# Nanobody substitutions against a muconolactone isomerase domain protein

The starting design was a 122-residue nanobody that lay across the helices and an adjoining strand of a muconolactone isomerase domain-containing protein from Chloroflexota. All structures and binding changes described here were predicted by computation; none was observed experimentally.

Target sequence: MLYLVITTPLPGKPSEAQSDRQELWKWAAPLMDRGIIRDRYMYAKVGRGRMALFDVSSNEELHGYLSQWLEFVPAEMQVIPLMDSQAMMDYLASPTT

Starting nanobody: EVQLQASGGGLVQAGGSLRLSCAASGSSFDRITMAWYRQSPGKERELVAKSLTIRAIYADSVKGRFTISNDAAKNTVDLQMNSLKPEDTAVYYCNARYHKWSGNTIRAGAVWGQGTQVTVSS

Backbone model:
Amino acid sequence: MLYLVITTPLPGKPSEAQSDRQELWKWAAPLMDRGIIRDRYMYAKVGRGRMALFDVSSNEELHGYLSQWLEFVPAEMQVIPLMDSQAMMDYLASPTT
Amino acid sequence: EVQLQASGGGLVQAGGSLRLSCAASGSSFDRITMAWYRQSPGKERELVAKSLTIRAIYADSVKGRFTISNDAAKNTVDLQMNSLKPEDTAVYYCNARYHKWSGNTIRAGAVWGQGTQVTVSS
């Protein structure tokens, strides 16, 4: 299941915020290598923040990863479930039985 | 909102020990992460220790001497400081970072404690 996660970190002292981001990237790197954080799209927003695409097995798994993210960098987050285009095409093509 | 209450500072001779404690109270949250920072005169505030769910993070200058521990049931974090040195003299601040889910939105907050003086005499 794919989820788009849009983040806006809380304001903080720049040196402390940079250290927190370094630890976040260390945490995220293996998730990117495993394809859990897909495509590493870096969304440049007005202000501060990131956009990340998560490929997970359940909402509970996503909740676990985002809770860990927030231990490194506290942030406001929006979670947007994405529909698999092929799953939608398969659904539309299937007759009612 | 979250409020922090810290205790346990004071004066100690070099080689001695102190235990700092910080308790969080207030608004509901799904998760809270607590840490200790310190600031010496003329220096920037630096991380001492942070308690994450999966591990603890320590400054290199305190590894092997300081231990952070948390009690999730009480929302407290303690810093056990052993083998204290004069360079550990600072104001120690606890920090809490917390978040709460609301549907597909996560709200976050952060708060600092008042600070407690630790003085290590030679």
């Amino acid at each position: 299941m794919l989820y788009l996660v849009i983040t806006t970190p809380l304001p903080g002292k720049p040196s402390e915020a940079q250290s927190d981001r370094q630890e976040l990237w260390k945490w995220a790197a293996p998730l990117m290598d495993r394809g859990i954080i897909r495509d590493r799209y870096m969304y440049a927003k007005v202000g501060r923040g990131r956009m990340a695409l998560f490929d997970v097995s359940s909402n509970e798994e996503l909740h676990g990863y985002l809770s860990q993210w927030l231990e490194f960098v506290p942030a406001e987050m929006q979670v947007i479930p994405l529909m698999d285009s092929q799953a939608m095409m398969d659904y539309l093509a299937s007759p009612t039985t | 909102e979250v409020q922090l209450q810290a205790s346990g500072g004071g004066l100690v001779q070099a080689g001695g020990s102190l235990r700092l404690s910080c308790a969080a109270s207030g608004s509901s949250f799904d998760r809270i992460t607590m840490a200790w920072y310190r600031q010496s005169p003329g220096k920037e505030r630096e991380l001492v220790a942070k308690s994450l769910t999966i591990r603890a993070i320590y400054a290199d200058s305190v590894k092997g001497r300081f231990t952070i521990s948390n009690d999730a049931a009480k929302n407290t974090v303690d810093l056990q400081m052993n083998s204290l040195k004069p360079e550990d003299t600072a104001v120690y601040y606890c920090n809490a970072r917390y978040h709460k889910w609301s549907g597909n939105t996560i709200r976050a907050g952060a708060v600092w404690g008042q600070g407690t003086q630790v003085t290590v005499s030679s």

Numbering runs sequentially along each chain rather than following an antibody scheme. The binder's CDR1 and CDR2 gathered around target E71 and F72, while basic CDR2 and framework residues paired with the acidic helix carrying target E16, D20 and E23. CDR3 covered target H63, L66 and L70 and made backbone hydrogen bonds to the strand at target M77 and V79. Each variant was built on, and compared with, the current lead.

Variant 1. R55M, in CDR2, weakened predicted binding. The arginine had formed a salt bridge with target E23, whereas methionine found no lasting partner, and framework E44 also lost its bridge to target K13. Giving up a charge pair for no new contact probably explained the decline.

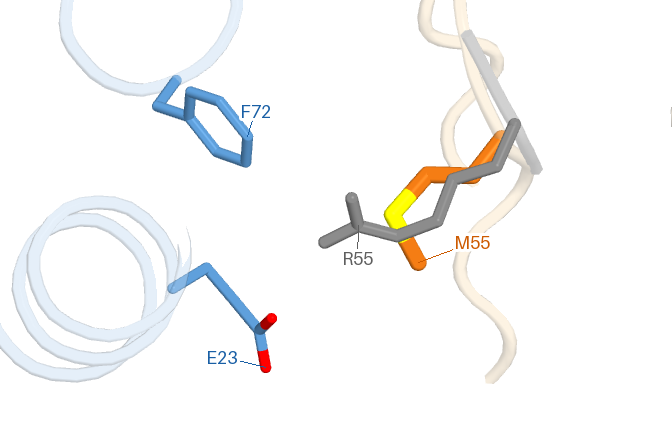
R55M with target E23 and F72; in the close-ups, old side chains are gray, new ones orange and target residues blue. Here and below, any dashes link polar atoms that lie close in one sampled model; the text follows the consensus of the predictions, so the two can differ.

Variant 2. R97N and G109K, both in CDR3, left predicted affinity about the same. Asparagine kept the packing on target P74 but gave up arginine's salt bridge to target D20 and hydrogen bond to the F72 backbone. The lysine only grazed target L10. Framework Y37 gained a hydrogen bond to D20, perhaps compensating. The lead was unchanged.

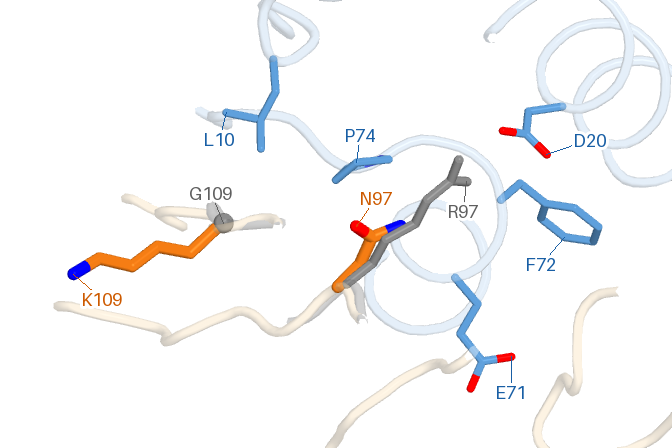
R97N and G109K with target L10, D20, F72 and P74.

Variant 3. R31L in CDR1 and I106Y in CDR3 made predicted binding far weaker. The variant could not be placed reliably, so its contacts were unknown. Leucine could not reproduce R31's salt bridge to target E71, and tyrosine may have been too bulky for I106's place against target L66, L70 and M77. Either could have been responsible.

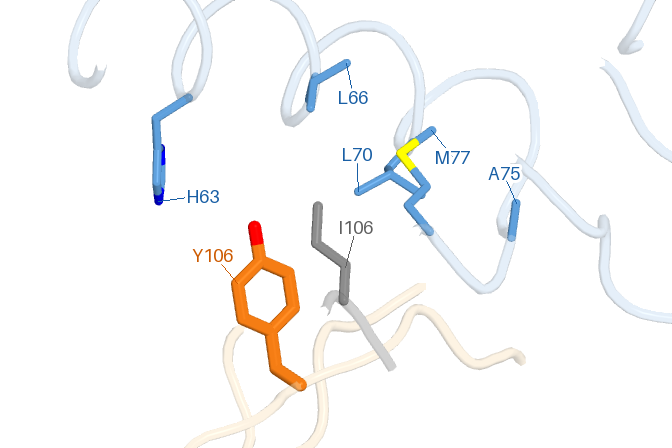
I106Y laid onto the earlier design's pose, with target L66, L70 and M77.

Variant 4. With W101R in CDR3, the modelled interaction hardly changed. Tryptophan had covered target H63, L66 and V79; arginine kept only H63, which binder I106 now also touched. The large ring therefore seemed dispensable, but the lead stayed as it was.

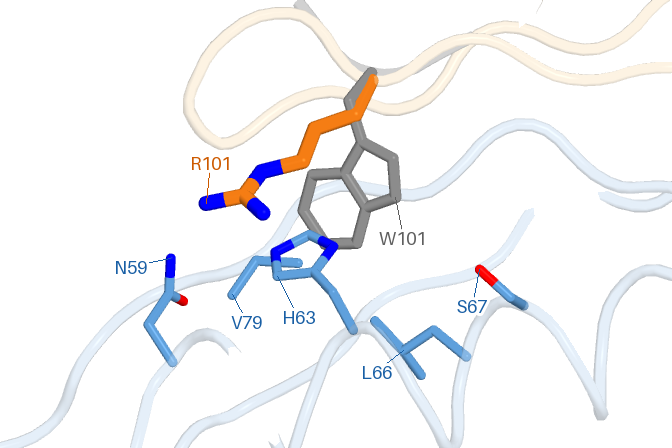
W101R with target H63, L66 and V79.

Variant 5. R55Y, in CDR2, was about level with the current lead by the score and was not kept. The salt bridge to target E23 disappeared, but tyrosine packed against target F72. Read alongside R55M, this suggested that the position needed a steady contact, which could be either ionic or aromatic.

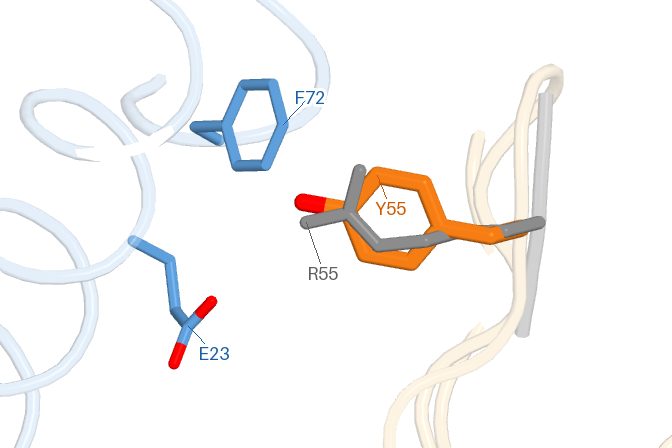
R55Y with target E23 and F72.

Variant 6. The CDR3 pair R107Y and A108L lowered predicted affinity. Tyrosine lost arginine's packing on target E76. Leucine reached target L70 but lost alanine's contact with P74 and its backbone hydrogen bond to E76. Salt bridges to target E16 and D20 and the backbone pairing with V79 also went, so the added bulk may have shifted the binder.

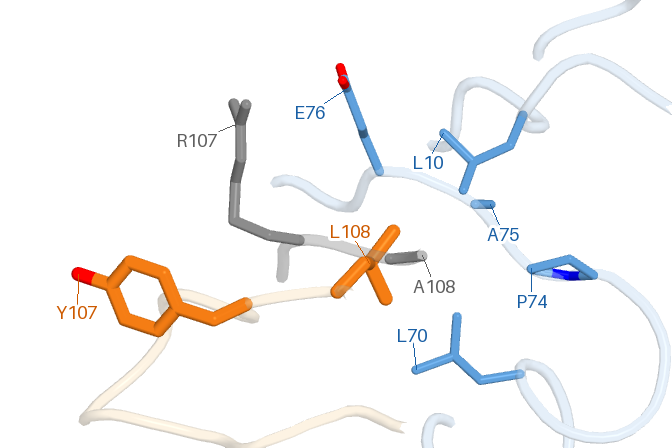
R107Y and A108L with target L10, L70, P74, A75 and E76.

Variant 7. H99S with W101L, both in CDR3, was far inferior by the score and yielded no dependable pose. H99 had rested on target S67 and L70, and W101 on target H63, L66 and V79. Shrinking both probably left too little against this helix. Since position 101 had tolerated arginine, H99 was a plausible suspect, though it was never changed alone.

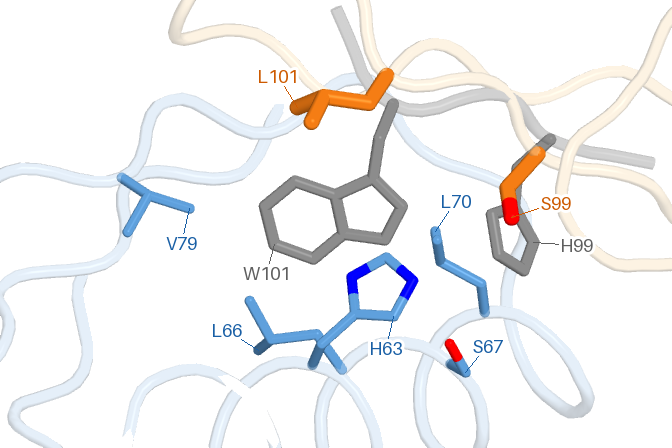
H99S and W101L with target H63, L66, S67, L70 and V79.

Variant 8. I106K, in CDR3, sharply weakened the modelled interaction, and the binding geometry became uncertain. Isoleucine had sat among target L66, L70 and M77. A charged amine is costly to bury in such nonpolar surroundings, which likely explained why one substitution did so much.

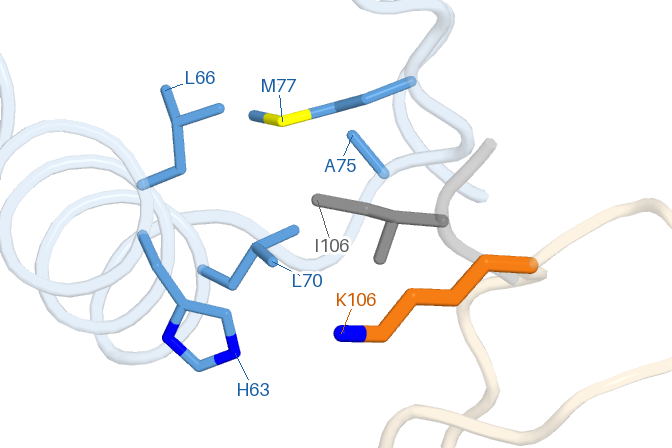
I106K laid onto the earlier design's pose, with target L66, L70 and M77.

Variant 9. Predicted affinity was much lower with T105P in CDR3. Threonine had only brushed target M77, and proline packed on both M77 and Q78. However, neighboring binder N104 lost its backbone-to-backbone bond with target V79, and W101 lost its packing there. Proline's restricted backbone probably distorted the pairing with the target strand.

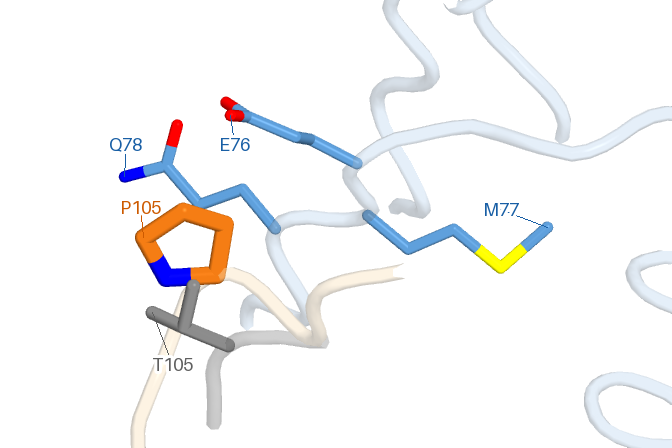
T105P with target M77 and Q78.

Variant 10. T53E in CDR2 and N104D in CDR3 gave far weaker predicted binding, with no trustworthy placement. T53 had hydrogen-bonded to target E71 through both backbone and side chain, and N104 had lain against target V79. Glutamate could have repelled E71, and aspartate could have been poorly suited to the nonpolar valine; the two effects could not be separated.

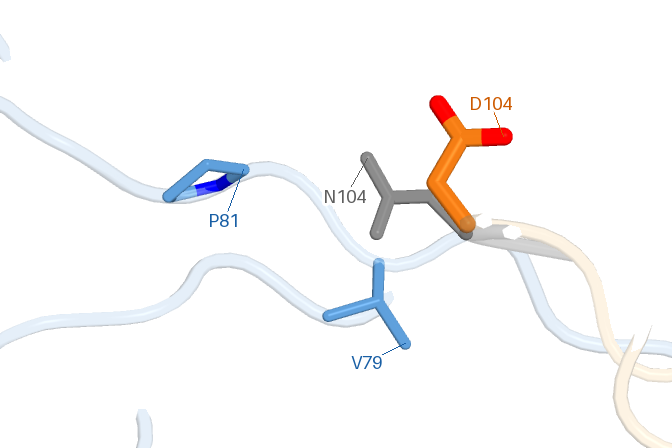
N104D with target V79 and P81.

Variant 11. A110R, in CDR3, strengthened predicted binding. Alanine had scarcely reached target L10, while arginine packed against it and hydrogen-bonded to the backbone of target P11. Its long aliphatic stem and donor-rich tip apparently suited a loop offering both a nonpolar side chain and a backbone carbonyl. This variant became the current lead.

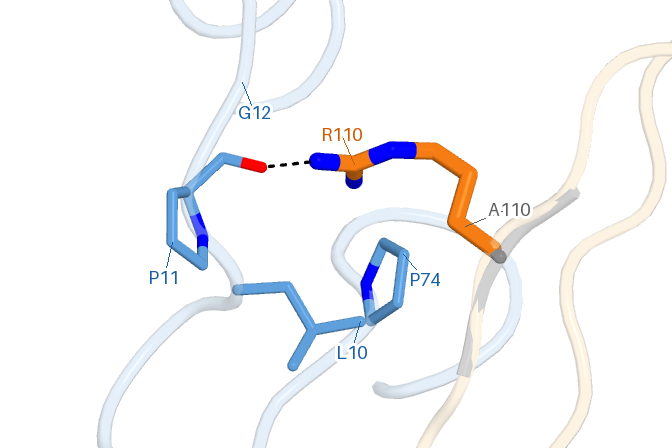
A110R with target L10 and P11.

Variant 12. R97K and R110Y, both in CDR3, were together inferior by the score. Lysine preserved arginine's contacts with target D20, F72 and P74. Tyrosine packed on P74 but abandoned target L10 and P11. The contacts pointed toward position 110, although neither substitution was tested alone.

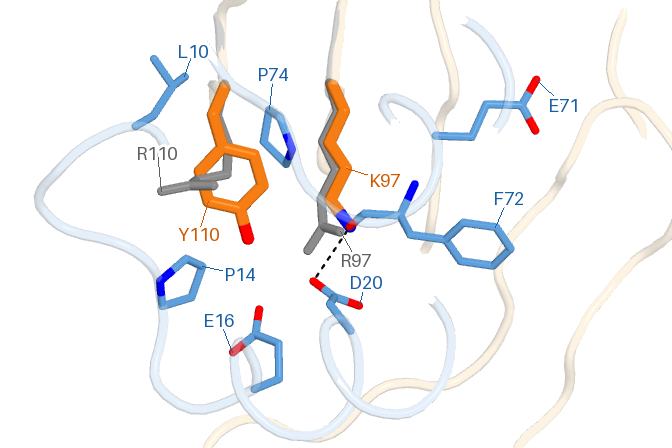
R97K and R110Y with target L10, D20, F72 and P74.

Variant 13. R97Y, in CDR3, made little difference to predicted affinity and was not retained. Tyrosine replaced the salt bridge to target D20 with a hydrogen bond and packed on D20, F72 and P74. Binder K50 gained hydrogen bonds to the backbone of target E71 and F72. A positive charge at position 97 thus appeared optional.

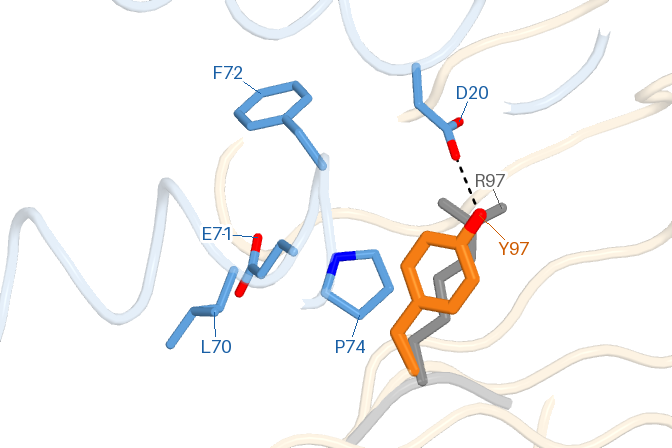
R97Y with target D20, F72 and P74.

Variant 14. After N104M in CDR3, the modelled interaction was essentially unchanged, and the lead stood. Methionine kept asparagine's backbone pairing and packing with target V79 and also reached target P81. Main-chain hydrogen bonds do not require a particular side chain, which may account for the tolerance.

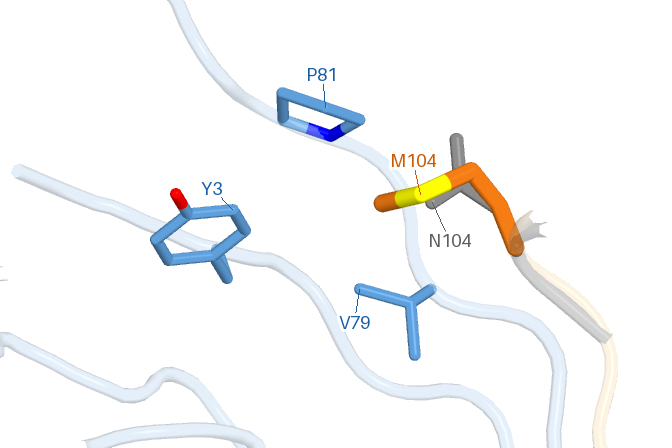
N104M with target V79 and P81.

Variant 15. R31F in CDR1 with N104D in CDR3 greatly lowered predicted affinity. Phenylalanine still packed on target E71 but could not form arginine's salt bridge. Aspartate kept the backbone bond to target V79 but lost the packing. Binder R45 also lost its bridge to target E16, and R110 its packing on L10. Both changes made the binder more negative against a largely acidic site, a possible shared cause.

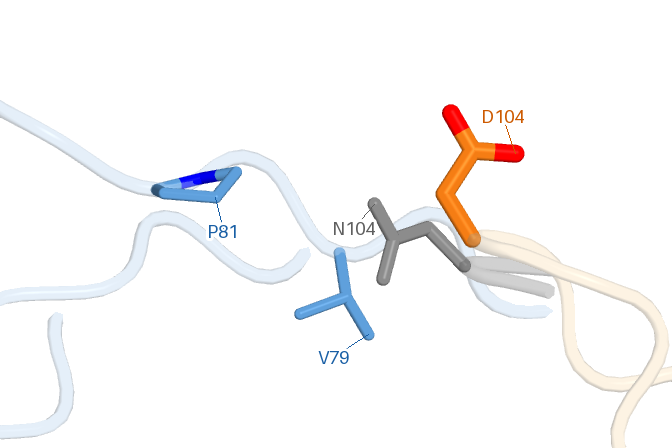
N104D with target V79 and P81.

Variant 16. The modelled interaction grew stronger with R97H and A108S in CDR3. Histidine kept the packing on target P74 but dropped arginine's bonds to D20 and F72, while binder K50 gained hydrogen bonds to the target E71 and F72 backbone. Serine retained alanine's contacts and added a hydrogen bond to the backbone of target A75, plausibly because a hydroxyl needs little room. Neither could be credited separately, and both entered the current lead.

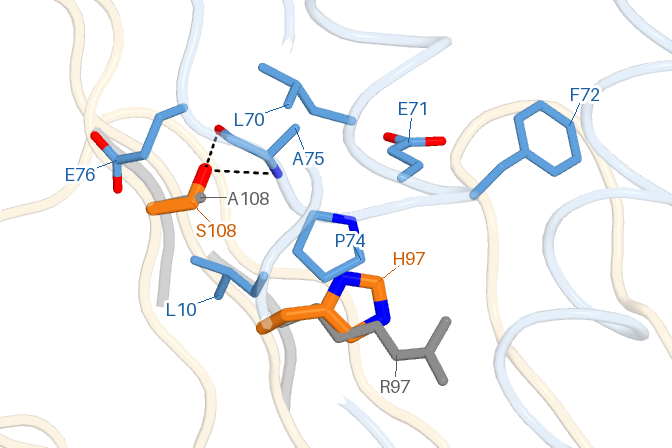
R97H and A108S with target E71, F72, P74 and A75.

Variant 17. T33I in CDR1 and I106L in CDR3 weakened predicted binding. Position 33 still packed on target E71, and position 106 kept its contacts with target L66, L70 and M77, so the local contacts did not explain the result. Elsewhere, binder K50 lost its bonds to the target backbone and Y37 its packing on target E16, hinting at a subtle change of fit.

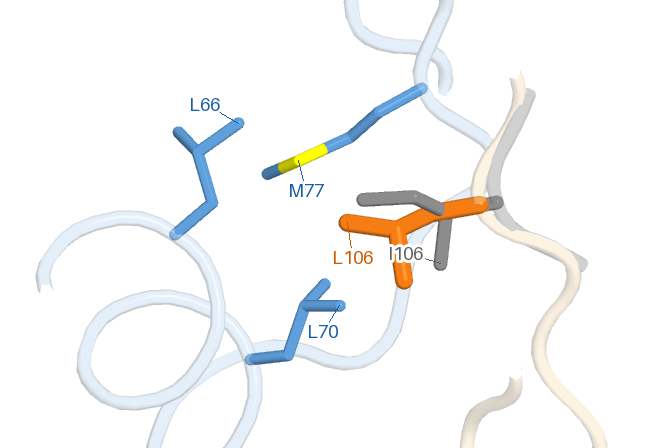
I106L with target L66, L70 and M77.

Variant 18. For T53S in CDR2 with R110Y in CDR3, predicted affinity was lower. Serine kept both of threonine's hydrogen bonds to target E71. Tyrosine again traded target L10 and P11 for P74. The repeat of this pattern from variant 12 supported, without proving, a preference for arginine at 110.

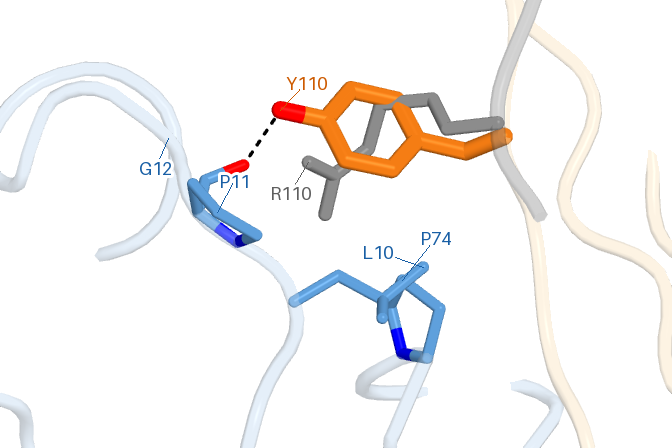
R110Y with target L10, P11 and P74.

Variant 19. W101R with G109A, both in CDR3, was superior by the score and became the current lead. Arginine gave up tryptophan's packing on target L66 and V79, kept H63 and hydrogen-bonded to target N59. Binder T105 gained packing and a hydrogen bond with target Q78. Alanine, like glycine, only skimmed target L10, though it may have stiffened the loop. W101R alone had been neutral in the starting design, so the gain could have depended on G109A or on the intervening substitutions.

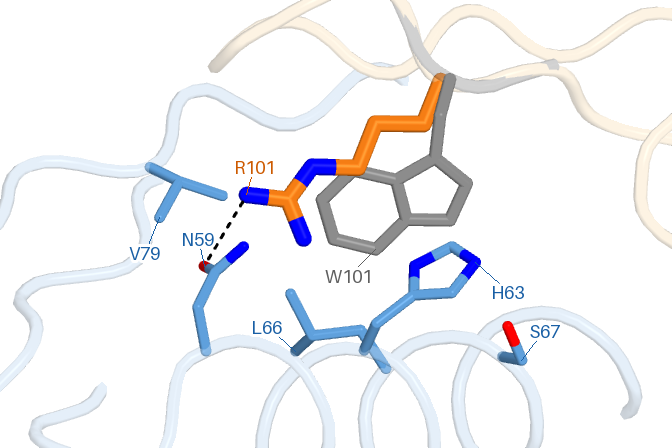
W101R with target N59, H63, L66 and V79.

Variant 19 was the best design overall, carrying R97H, W101R, A108S, G109A and A110R. Its interface was modelled with confidence, and its predicted binding was far stronger than that of the starting design.

Final nanobody: EVQLQASGGGLVQAGGSLRLSCAASGSSFDRITMAWYRQSPGKERELVAKSLTIRAIYADSVKGRFTISNDAAKNTVDLQMNSLKPEDTAVYYCNAHYHKRSGNTIRSARVWGQGTQVTVSS

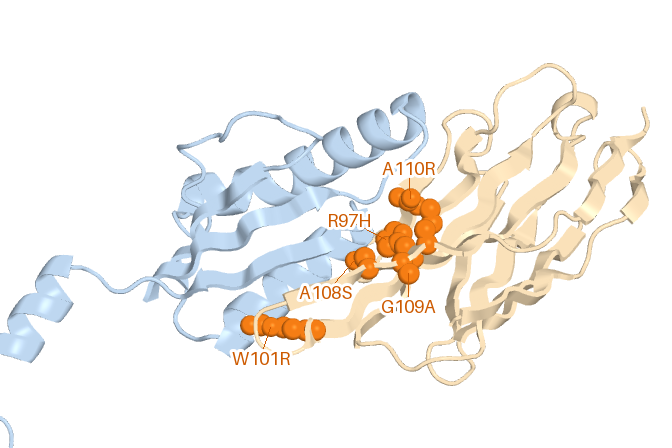
The final complex, with the target pale blue, the binder pale orange and side chains that differ from the start as orange spheres.

The predictions favored a CDR3 paired with the target strand at M77 and V79, with binder I106 against target L66, L70 and M77 and H99 on the adjoining helix. They favored arginine at binder 110, the only substitution to improve predicted binding on its own, and a small side chain at 108. Around target E71, the best design kept R31 and T53, a positive charge and a hydroxyl, though neither was tested in isolation. It also kept R45 and K50 facing the acidic helix. Position 55 accepted arginine or tyrosine, and 97, 101 and 104 allowed some variety.

The predictions argued most clearly against lysine at 106, proline at 105 and methionine at 55. On the weaker evidence of paired substitutions, they also disfavored acids at 53 or 104, nonpolar residues at 31, extra bulk at 106 or 108, tyrosine at 110, and shrinking 99 and 101 together.